Side-chain changes in a minibinder against a bacterial lipocalin-like domain-containing protein

The binder covered a surface formed mostly by the β-strands of a bacterial lipocalin-like domain-containing protein. Aromatic and aliphatic side chains made up much of this surface, with charged and polar residues among them and several loops completing the site. The binder, a 94-residue minibinder, met it with an N-terminal loop, two helices and a later loop.

Target sequence: MGESFEGNFNVDAMHTMDGSNYQIAASGEASEYGRVYLSYTFSNKLSLNEMGEFTGYAWTQNGEDIVTATLQGVWKKNGAVFDMYTFDAVSNGVINVATGELDLVNKTMKFKVAPLK

Starting binder sequence: SPPDFAGFIKMLPRQAVSFVQDGLGKQFLVLKKLFMRNVAPIVEDKAGFIENAEEAGKTLKKLQKMYDFSEDQEAIIDEFLEFLEEIVEETKAQ

This is the structural model for those sequences.
Amino acid sequence: MGESFEGNFNVDAMHTMDGSNYQIAASGEASEYGRVYLSYTFSNKLSLNEMGEFTGYAWTQNGEDIVTATLQGVWKKNGAVFDMYTFDAVSNGVINVATGELDLVNKTMKFKVAPLK
Amino acid sequence: SPPDFAGFIKMLPRQAVSFVQDGLGKQFLVLKKLFMRNVAPIVEDKAGFIENAEEAGKTLKKLQKMYDFSEDQEAIIDEFLEFLEEIVEETKAQ
């Protein structure tokens, strides 16, 4: 397992076309990845109380180096925030595991990240 | 600071079912096997890790009964259940 790091992002937008699936855009900076843009779709396909799933994509740029990722995980409501548990498959071959907190009132999205080997 | 691996292990069954239903079951299987093999060697509380992994297996079996999966989906879930048993036995043996 590689060295852990943190990501701190701002929620840029949230929207829904059906009242059940929510698109959330976020951005900020993270360690070796530089500038990061995140695009999530949050859902509740199992109809479970206060928990569900997400998938998404990341685009990053650090200088000339562009890296993308697929994001997949689950969310769970925790009072006023949502806990997130995610695997990120990065285009450079790295797999990251992360736990995070989504705060839609304050528009923040924060993660503790560890790369897997 | 590192992720909450204990919380992550508890949520694994829900991730498994969700990704299998979305047609991402093979990718999920690879990711979850990789996660467990990376976490098991570094856990300080081996007894707690074993307990969490055994509980995750029981939860996955319950969720498997709650939903109607195809034969291919069932096979992916069963393979992950077998892996969870394997990692528990390996952790007990060191």
């Amino acid at each position: 397992m590689g060295e852990s790091f943190e990501g701190n992002f701002n929620v840029d937008a949230m929207h829904t076309m059906d009242g059940s699936n929510y698109q959330i855009a976020a951005s900020g900076e993270a360690s070796e990845y530089g500038r990061v843009y995140l695009s999530y779709t949050f859902s509740n396909k199992l109809s479970l109380n206060e928990m569900g799933e997400f998938t998404g994509y990341a685009w990053t740029q650090n200088g000339e180096d562009i890296v993308t990722a697929t994001l997949q995980g689950v969310w769970k409501k925790n009072g006023a925030v949502f806990d997130m548990y995610t695997f990120d498959a990065v285009s450079n071959g790295v797999i990251n595991v992360a736990t995070g907190e989504l705060d839609l009132v304050n528009k923040t999205m924060k993660f503790k990240v560890a790369p897997l080997k | 600071s590192p992720p909450d691996f204990a919380g992550f292990i508890k949520m694994l069954p829900r991730q498994a079912v969700s990704f299998v239903q979305d047609g991402l079951g093979k990718q999920f299987l690879v990711l979850k096997k990789l996660f467990m093999r990376n976490v098991a060697p570094i856990v300080e509380d081996k007894a707690g890790f074993i307990e969490n992994a055994e509980e995750a297996g029981k939860t996955l079996k319950k969720l498997q009964k709650m939903y109607d999966f195809s034969e291919d989906q069932e096979a992916i879930i069963d393979e992950f259940l077998e892996f969870l048993e394997e990692i528990v036995e390996e952790t007990k043996a060191q």

All structures and binding effects described here were computed rather than measured in a laboratory. Each variant was made from the best design so far and compared with it, and changes were carried forward only where stated.

1. The change D4A was made in the binder's N-terminal loop, where D4 lay against target T99 and formed a backbone hydrogen bond with it. The predicted outcome was a large decline in binding. The variant could not be placed reliably on the target, so any reason is tentative, but aspartate may have helped to shape the loop.

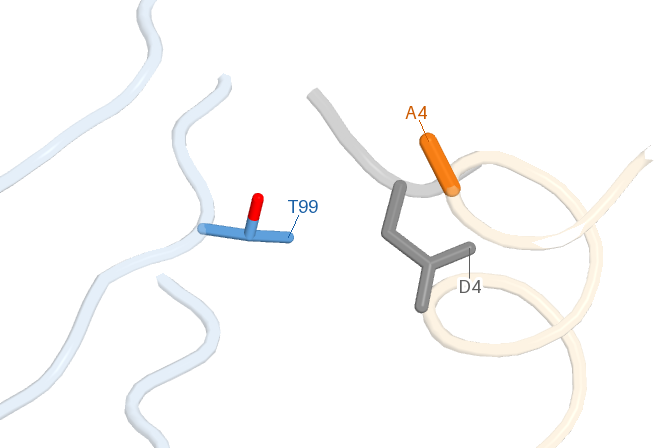
Binder change D4A, overlaid on the earlier pose near target T99, with the old side chain gray, the new one orange and target residues blue. Dashes in these pictures mark polar contacts in a single prediction; some don't hold up in repeat predictions, and the text doesn't count them.

2. F5V shortened a helix 1 residue that touched target M1. With this change, the binder was predicted to bind far less avidly. No dependable pose emerged; valine may have been too short for the site or poorly suited to the helix.

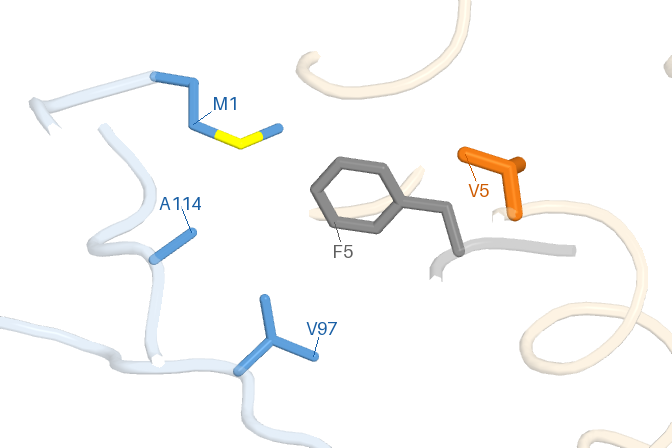
Binder change F5V, overlaid on the earlier pose near target M1, V97 and A114.

3. P3M was paired with N38I. Binder P3 had rested on target A98, T99 and K112 to A114, while N38 in helix 2 touched target M1 and L116 and hydrogen-bonded to the K117 backbone. The computed verdict on binding was much worse. The binding geometry was uncertain, and the loss of either proline's rigidity or asparagine's hydrogen bond could have been responsible.

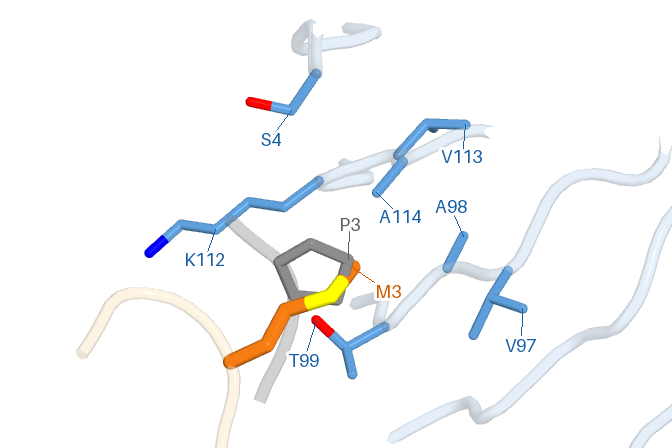
Binder change P3M, with target residues including T99, K112 and A114.

4. The change L31K was made in helix 2, where leucine contacted target Q72, F87 and I95. The predicted outcome was a steep decline. No convincing complex was obtained, plausibly because a charge was costly beside this largely hydrophobic patch.

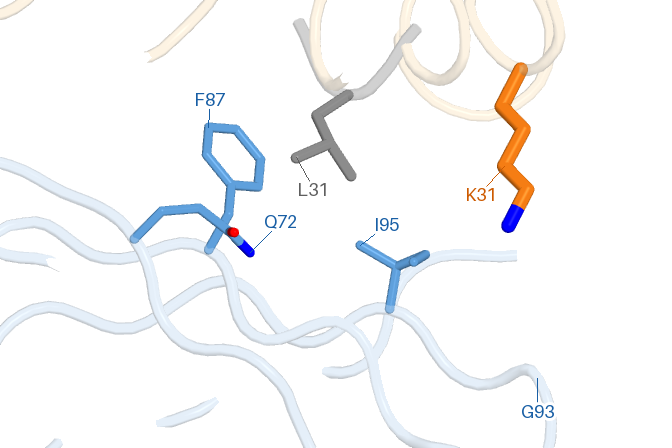
Binder change L31K, overlaid on the earlier pose near target Q72, F87, G93 and I95.

5. V39A trimmed a helix 2 residue that only grazed target M1. With it, the binder was expected to bind much as before. Alanine also grazed M1, suggesting that this position contributed little.

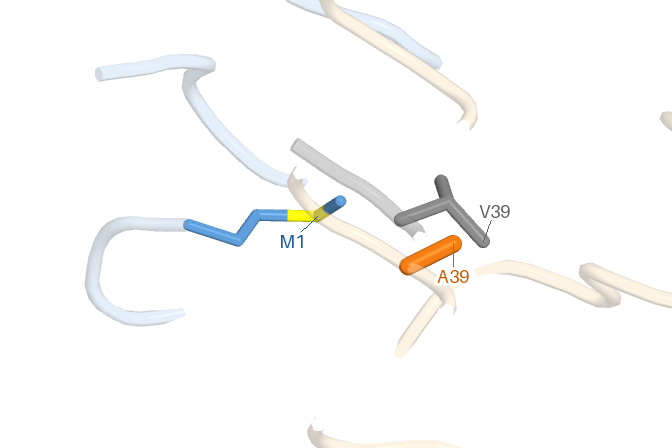
Binder change V39A beside target M1.

6. R14Y replaced a helix 1 arginine lying against target L48 and M51. The computed verdict was much improved binding, and the change was carried forward. Tyrosine kept both partners, while binder M11 gained target M51, binder F8 gained target A98 and T99, and binder P3 lost target A98. An uncharged ring probably suited the two hydrophobic partners better than arginine did.

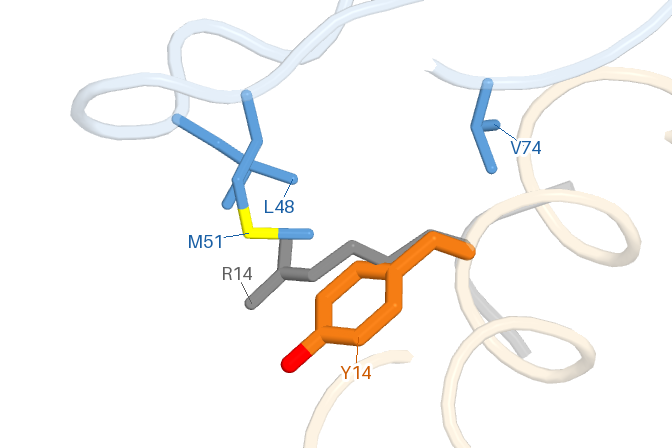
Binder change R14Y, with target L48, M51 and V74.

7. The change P3V was made where proline touched target T99 and K112 to A114. The predicted outcome was a decline. Valine kept those partners, but binder D4 lost its hydrogen bond and packing with target T99, suggesting that proline held the neighbouring backbone in place.

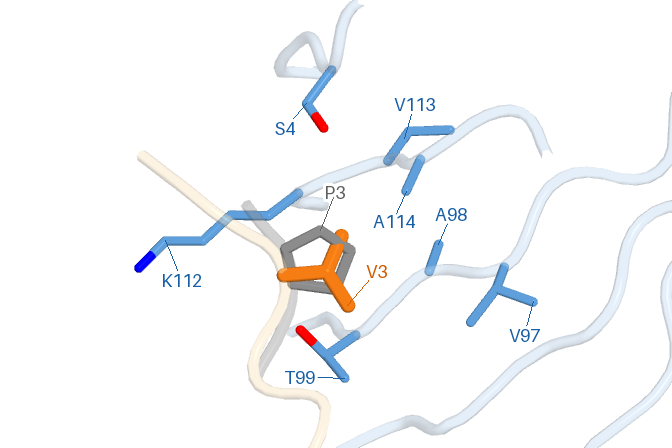
Binder change P3V, with target residues including T99, K112, V113 and A114.

8. F8I removed a helix 1 ring that spanned target Y85 to F87 and V97 to T99. With it, the binder was predicted to bind about as avidly as before. Isoleucine reached only F87, V97 and T99, so a smaller hydrophobic contact apparently sufficed.

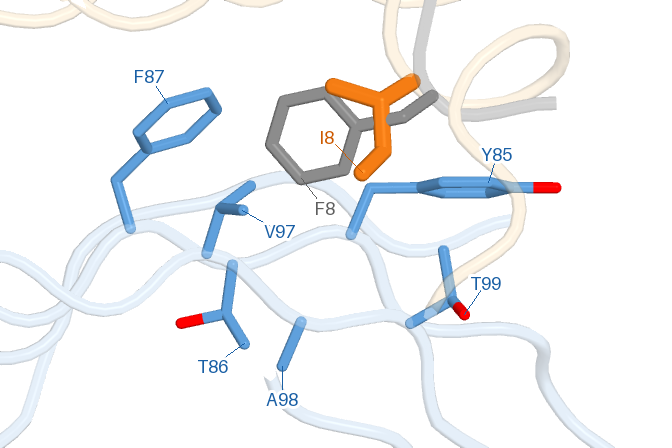
Binder change F8I, with target Y85 to F87 and V97 to T99.

9. F5M and Q15Y were combined in helix 1. Binder F5 had touched target M1, while Q15 contacted target V74 and F87 and hydrogen-bonded to the Y85 backbone. The modelled verdict was sharply worsened binding. Methionine touched target M1 and V97; tyrosine added target G73 but lost the hydrogen bond. Its bulk may have fitted poorly against the strands, although the variant did not separate the two changes.

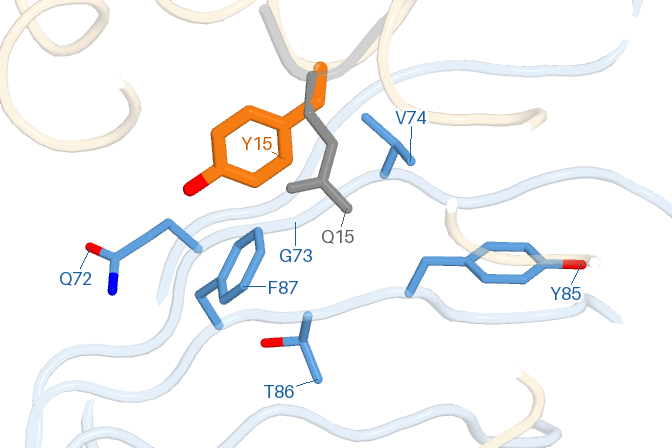
Binder change Q15Y, with target Q72 to V74 and Y85 to F87.

10. The changes G7W and F19D were made in helix 1, where G7 had scarcely reached target Y85 and F19 lay against target Q72. The predicted outcome was a large decline. Tryptophan contacted target K76 and Y85, but aspartate only brushed Q72, and the binder's N-terminal loop lost hydrogen bonds to target E6 and T99. Either the added bulk or the exchange of a ring for a charge could have explained this.

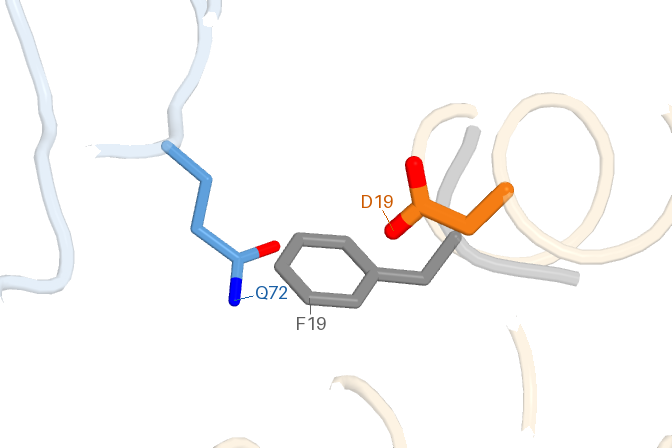
Binder change F19D beside target Q72.

11. M11L altered a helix 1 residue seated among target M51, V74, K76 and Y85. With it, the binder was expected to bind far less avidly. Its position on the target was unresolved; the site may have required methionine's flexible, unbranched chain.

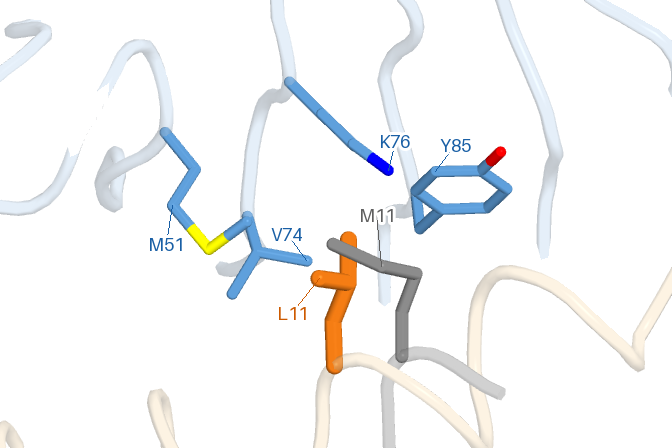
Binder change M11L, with target M51, V74, K76 and Y85.

12. F8A was combined with M11I. Binder F8 had covered target Y85 to F87 and V97 to T99, and M11 had met target M51, V74, K76 and Y85. The computed verdict was much worse binding. No reliable pose was found. Hydrophobic packing was probably disrupted, but neither change could be blamed individually.

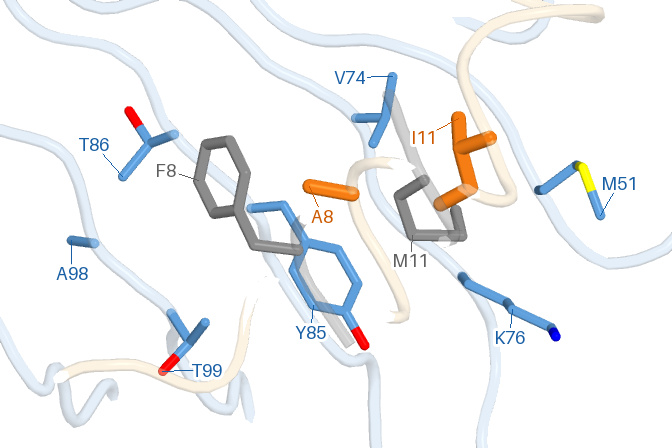
Binder changes F8A and M11I, with target residues including M51, V74, Y85 and T99.

13. The changes L31W and L34Y were made in helix 2, where L31 touched target F87 and I95, and L34 touched target L116. The predicted outcome was a decline. The rings additionally reached target A89 and K117, respectively, but binder F8 lost target A98 and binder L12 lost target F87. The extra bulk may have disturbed the seating of helix 1.

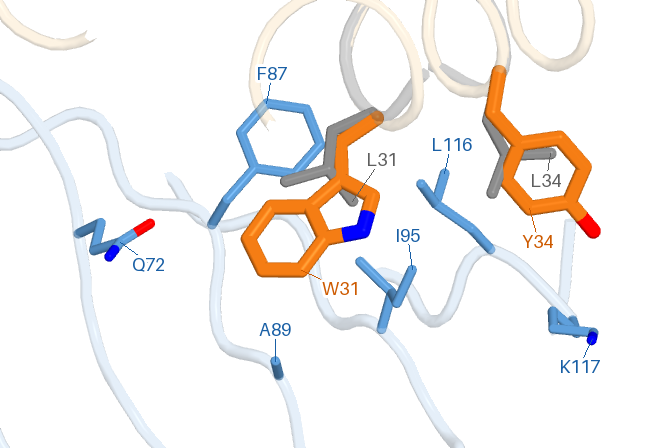
Binder changes L31W and L34Y, with target residues including F87, A89, I95, L116 and K117.

14. L24N and K32G altered helix 2, where L24 grazed target Q72 and K32 lay against target F87. With both, the binder was predicted to bind more avidly, and the pair was carried forward. The new residues made only marginal contact, but binder F19 gained target F87 and binder D22 hydrogen-bonded to target Q72. Removing lysine may have let helix 1 settle around F87, although neither change was tested alone.

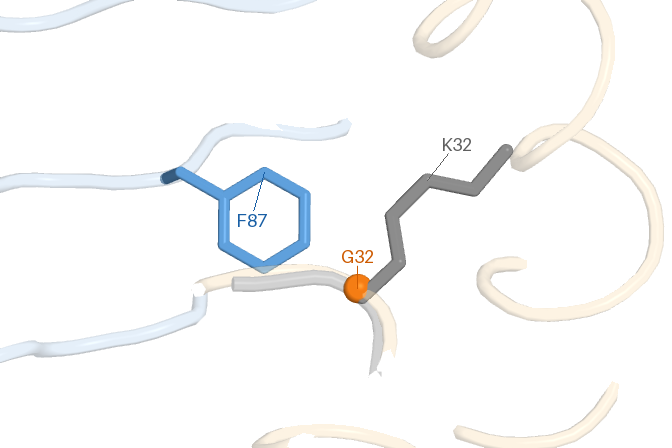
Binder change K32G beside target F87.

15. F5M was paired with L31V. Binder F5 had touched target M1 and A114, and L31 had touched target F87 and I95. The modelled verdict was steady binding. Methionine retained M1, valine retained both partners, and binder N24 gained a hydrogen bond to target Q72. Both hydrophobic replacements seemed tolerable, pointing to Q15Y as the likelier cause of the decline in variant 9.

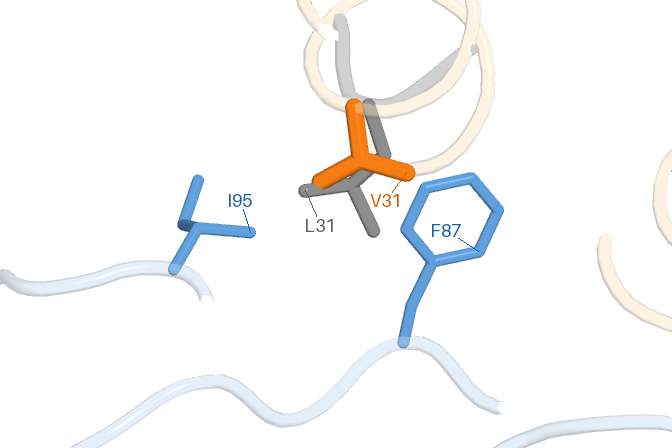
Binder change L31V, with target F87 and I95.

16. The changes Q15Y and Y67D were made together. Binder Q15 had contacted target V74, F87 and the Y85 backbone, while loop residue Y67 rested on target L46 and hydrogen-bonded to its backbone. The predicted outcome was a decline. The new tyrosine hydrogen-bonded to the backbone of target Y85 and T86, but aspartate made no lasting contact, and the two contacts gained in variant 14 disappeared. Crowding at position 15 and the release of L46 may both have contributed.

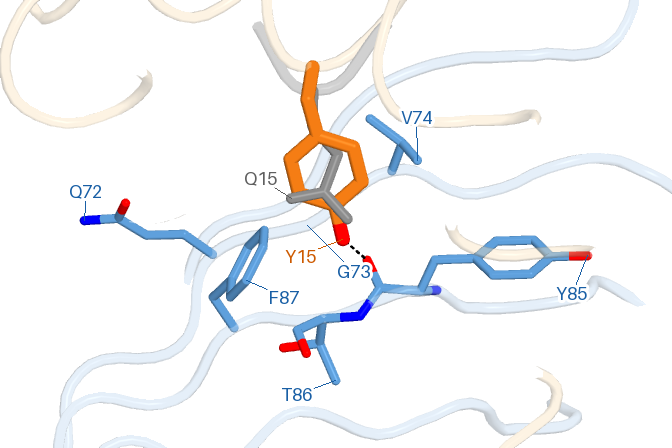
Binder change Q15Y, with target residues including G73, V74, Y85 and T86.

17. F8Y added a hydroxyl to the binder ring covering target Y85 to F87 and V97 to T99. With it, the binder was expected to bind much as before. Tyrosine kept these partners and hydrogen-bonded to the target T86 backbone, a bond that perhaps only repaid the cost of removing the hydroxyl from water.

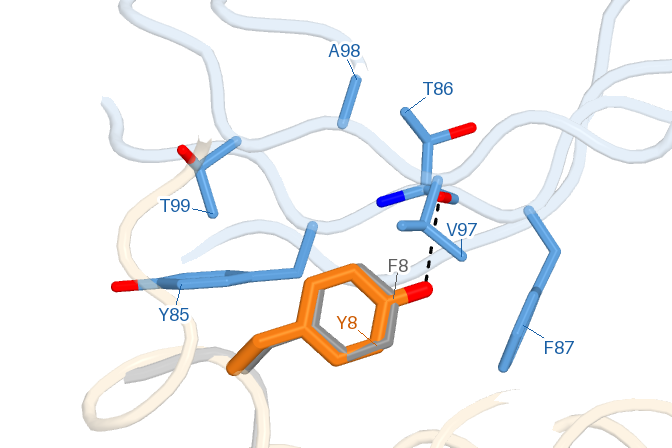
Binder change F8Y, with target Y85 to F87 and V97 to T99.

18. Q15L and D22N were combined in helix 1. Binder Q15 had contacted target V74, F87 and the Y85 backbone, while D22 formed a salt bridge with target K45 and a hydrogen bond with Q72. The computed verdict was essentially unchanged binding. Leucine touched target G73, V74 and F87, and asparagine only skimmed target T55 and Q72. The lost polar bonds were apparently dispensable, or were offset by leucine's packing and a new hydrogen bond from binder N24 to target Q72.

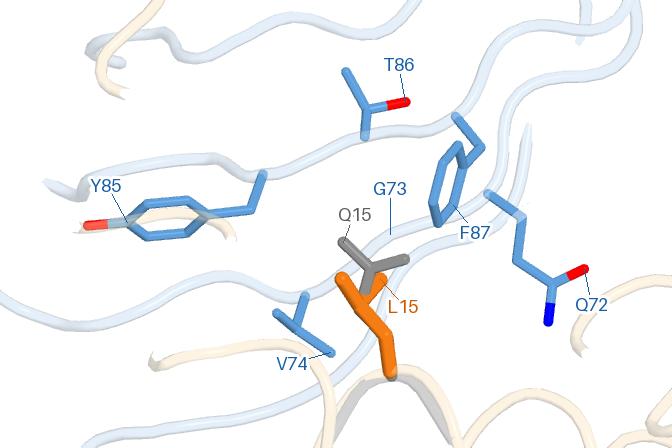
Binder change Q15L, with target Q72 to V74 and Y85 to F87.

The best design overall was variant 14, which carried R14Y, L24N and K32G. It was predicted to bind far better than the starting design, and its interface was modelled with confidence.

Final binder sequence: SPPDFAGFIKMLPYQAVSFVQDGNGKQFLVLGKLFMRNVAPIVEDKAGFIENAEEAGKTLKKLQKMYDFSEDQEAIIDEFLEFLEEIVEETKAQ

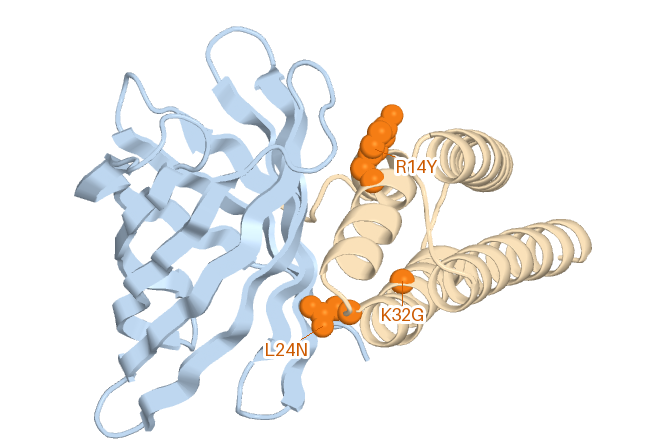
The final complex, with the target pale blue, the binder pale orange and the side chains that differ from the start as orange spheres.

The predictions favoured a largely hydrophobic face on helix 1, with tyrosine at binder position 14 against target L48 and M51, and methionine at 11 beside target V74 and Y85. Binder position 8 accepted phenylalanine, tyrosine or isoleucine, position 5 phenylalanine or methionine, and position 15 glutamine or leucine. In the binder's N-terminal loop, P3 and D4 were preferred beside target T99. On helix 2, a moderate aliphatic residue at 31 suited target F87 and I95, and N24 with G32 was favoured as a pair.

The predictions argued against valine at binder position 5, leucine at 11 and lysine at 31. Less certainly, because they came with other changes, large rings at 7, 15, 31 and 34 and the replacement of F19, N38 or Y67 were also disfavoured. Additional contacts alone did not ensure better predicted binding, particularly when existing ones were lost elsewhere.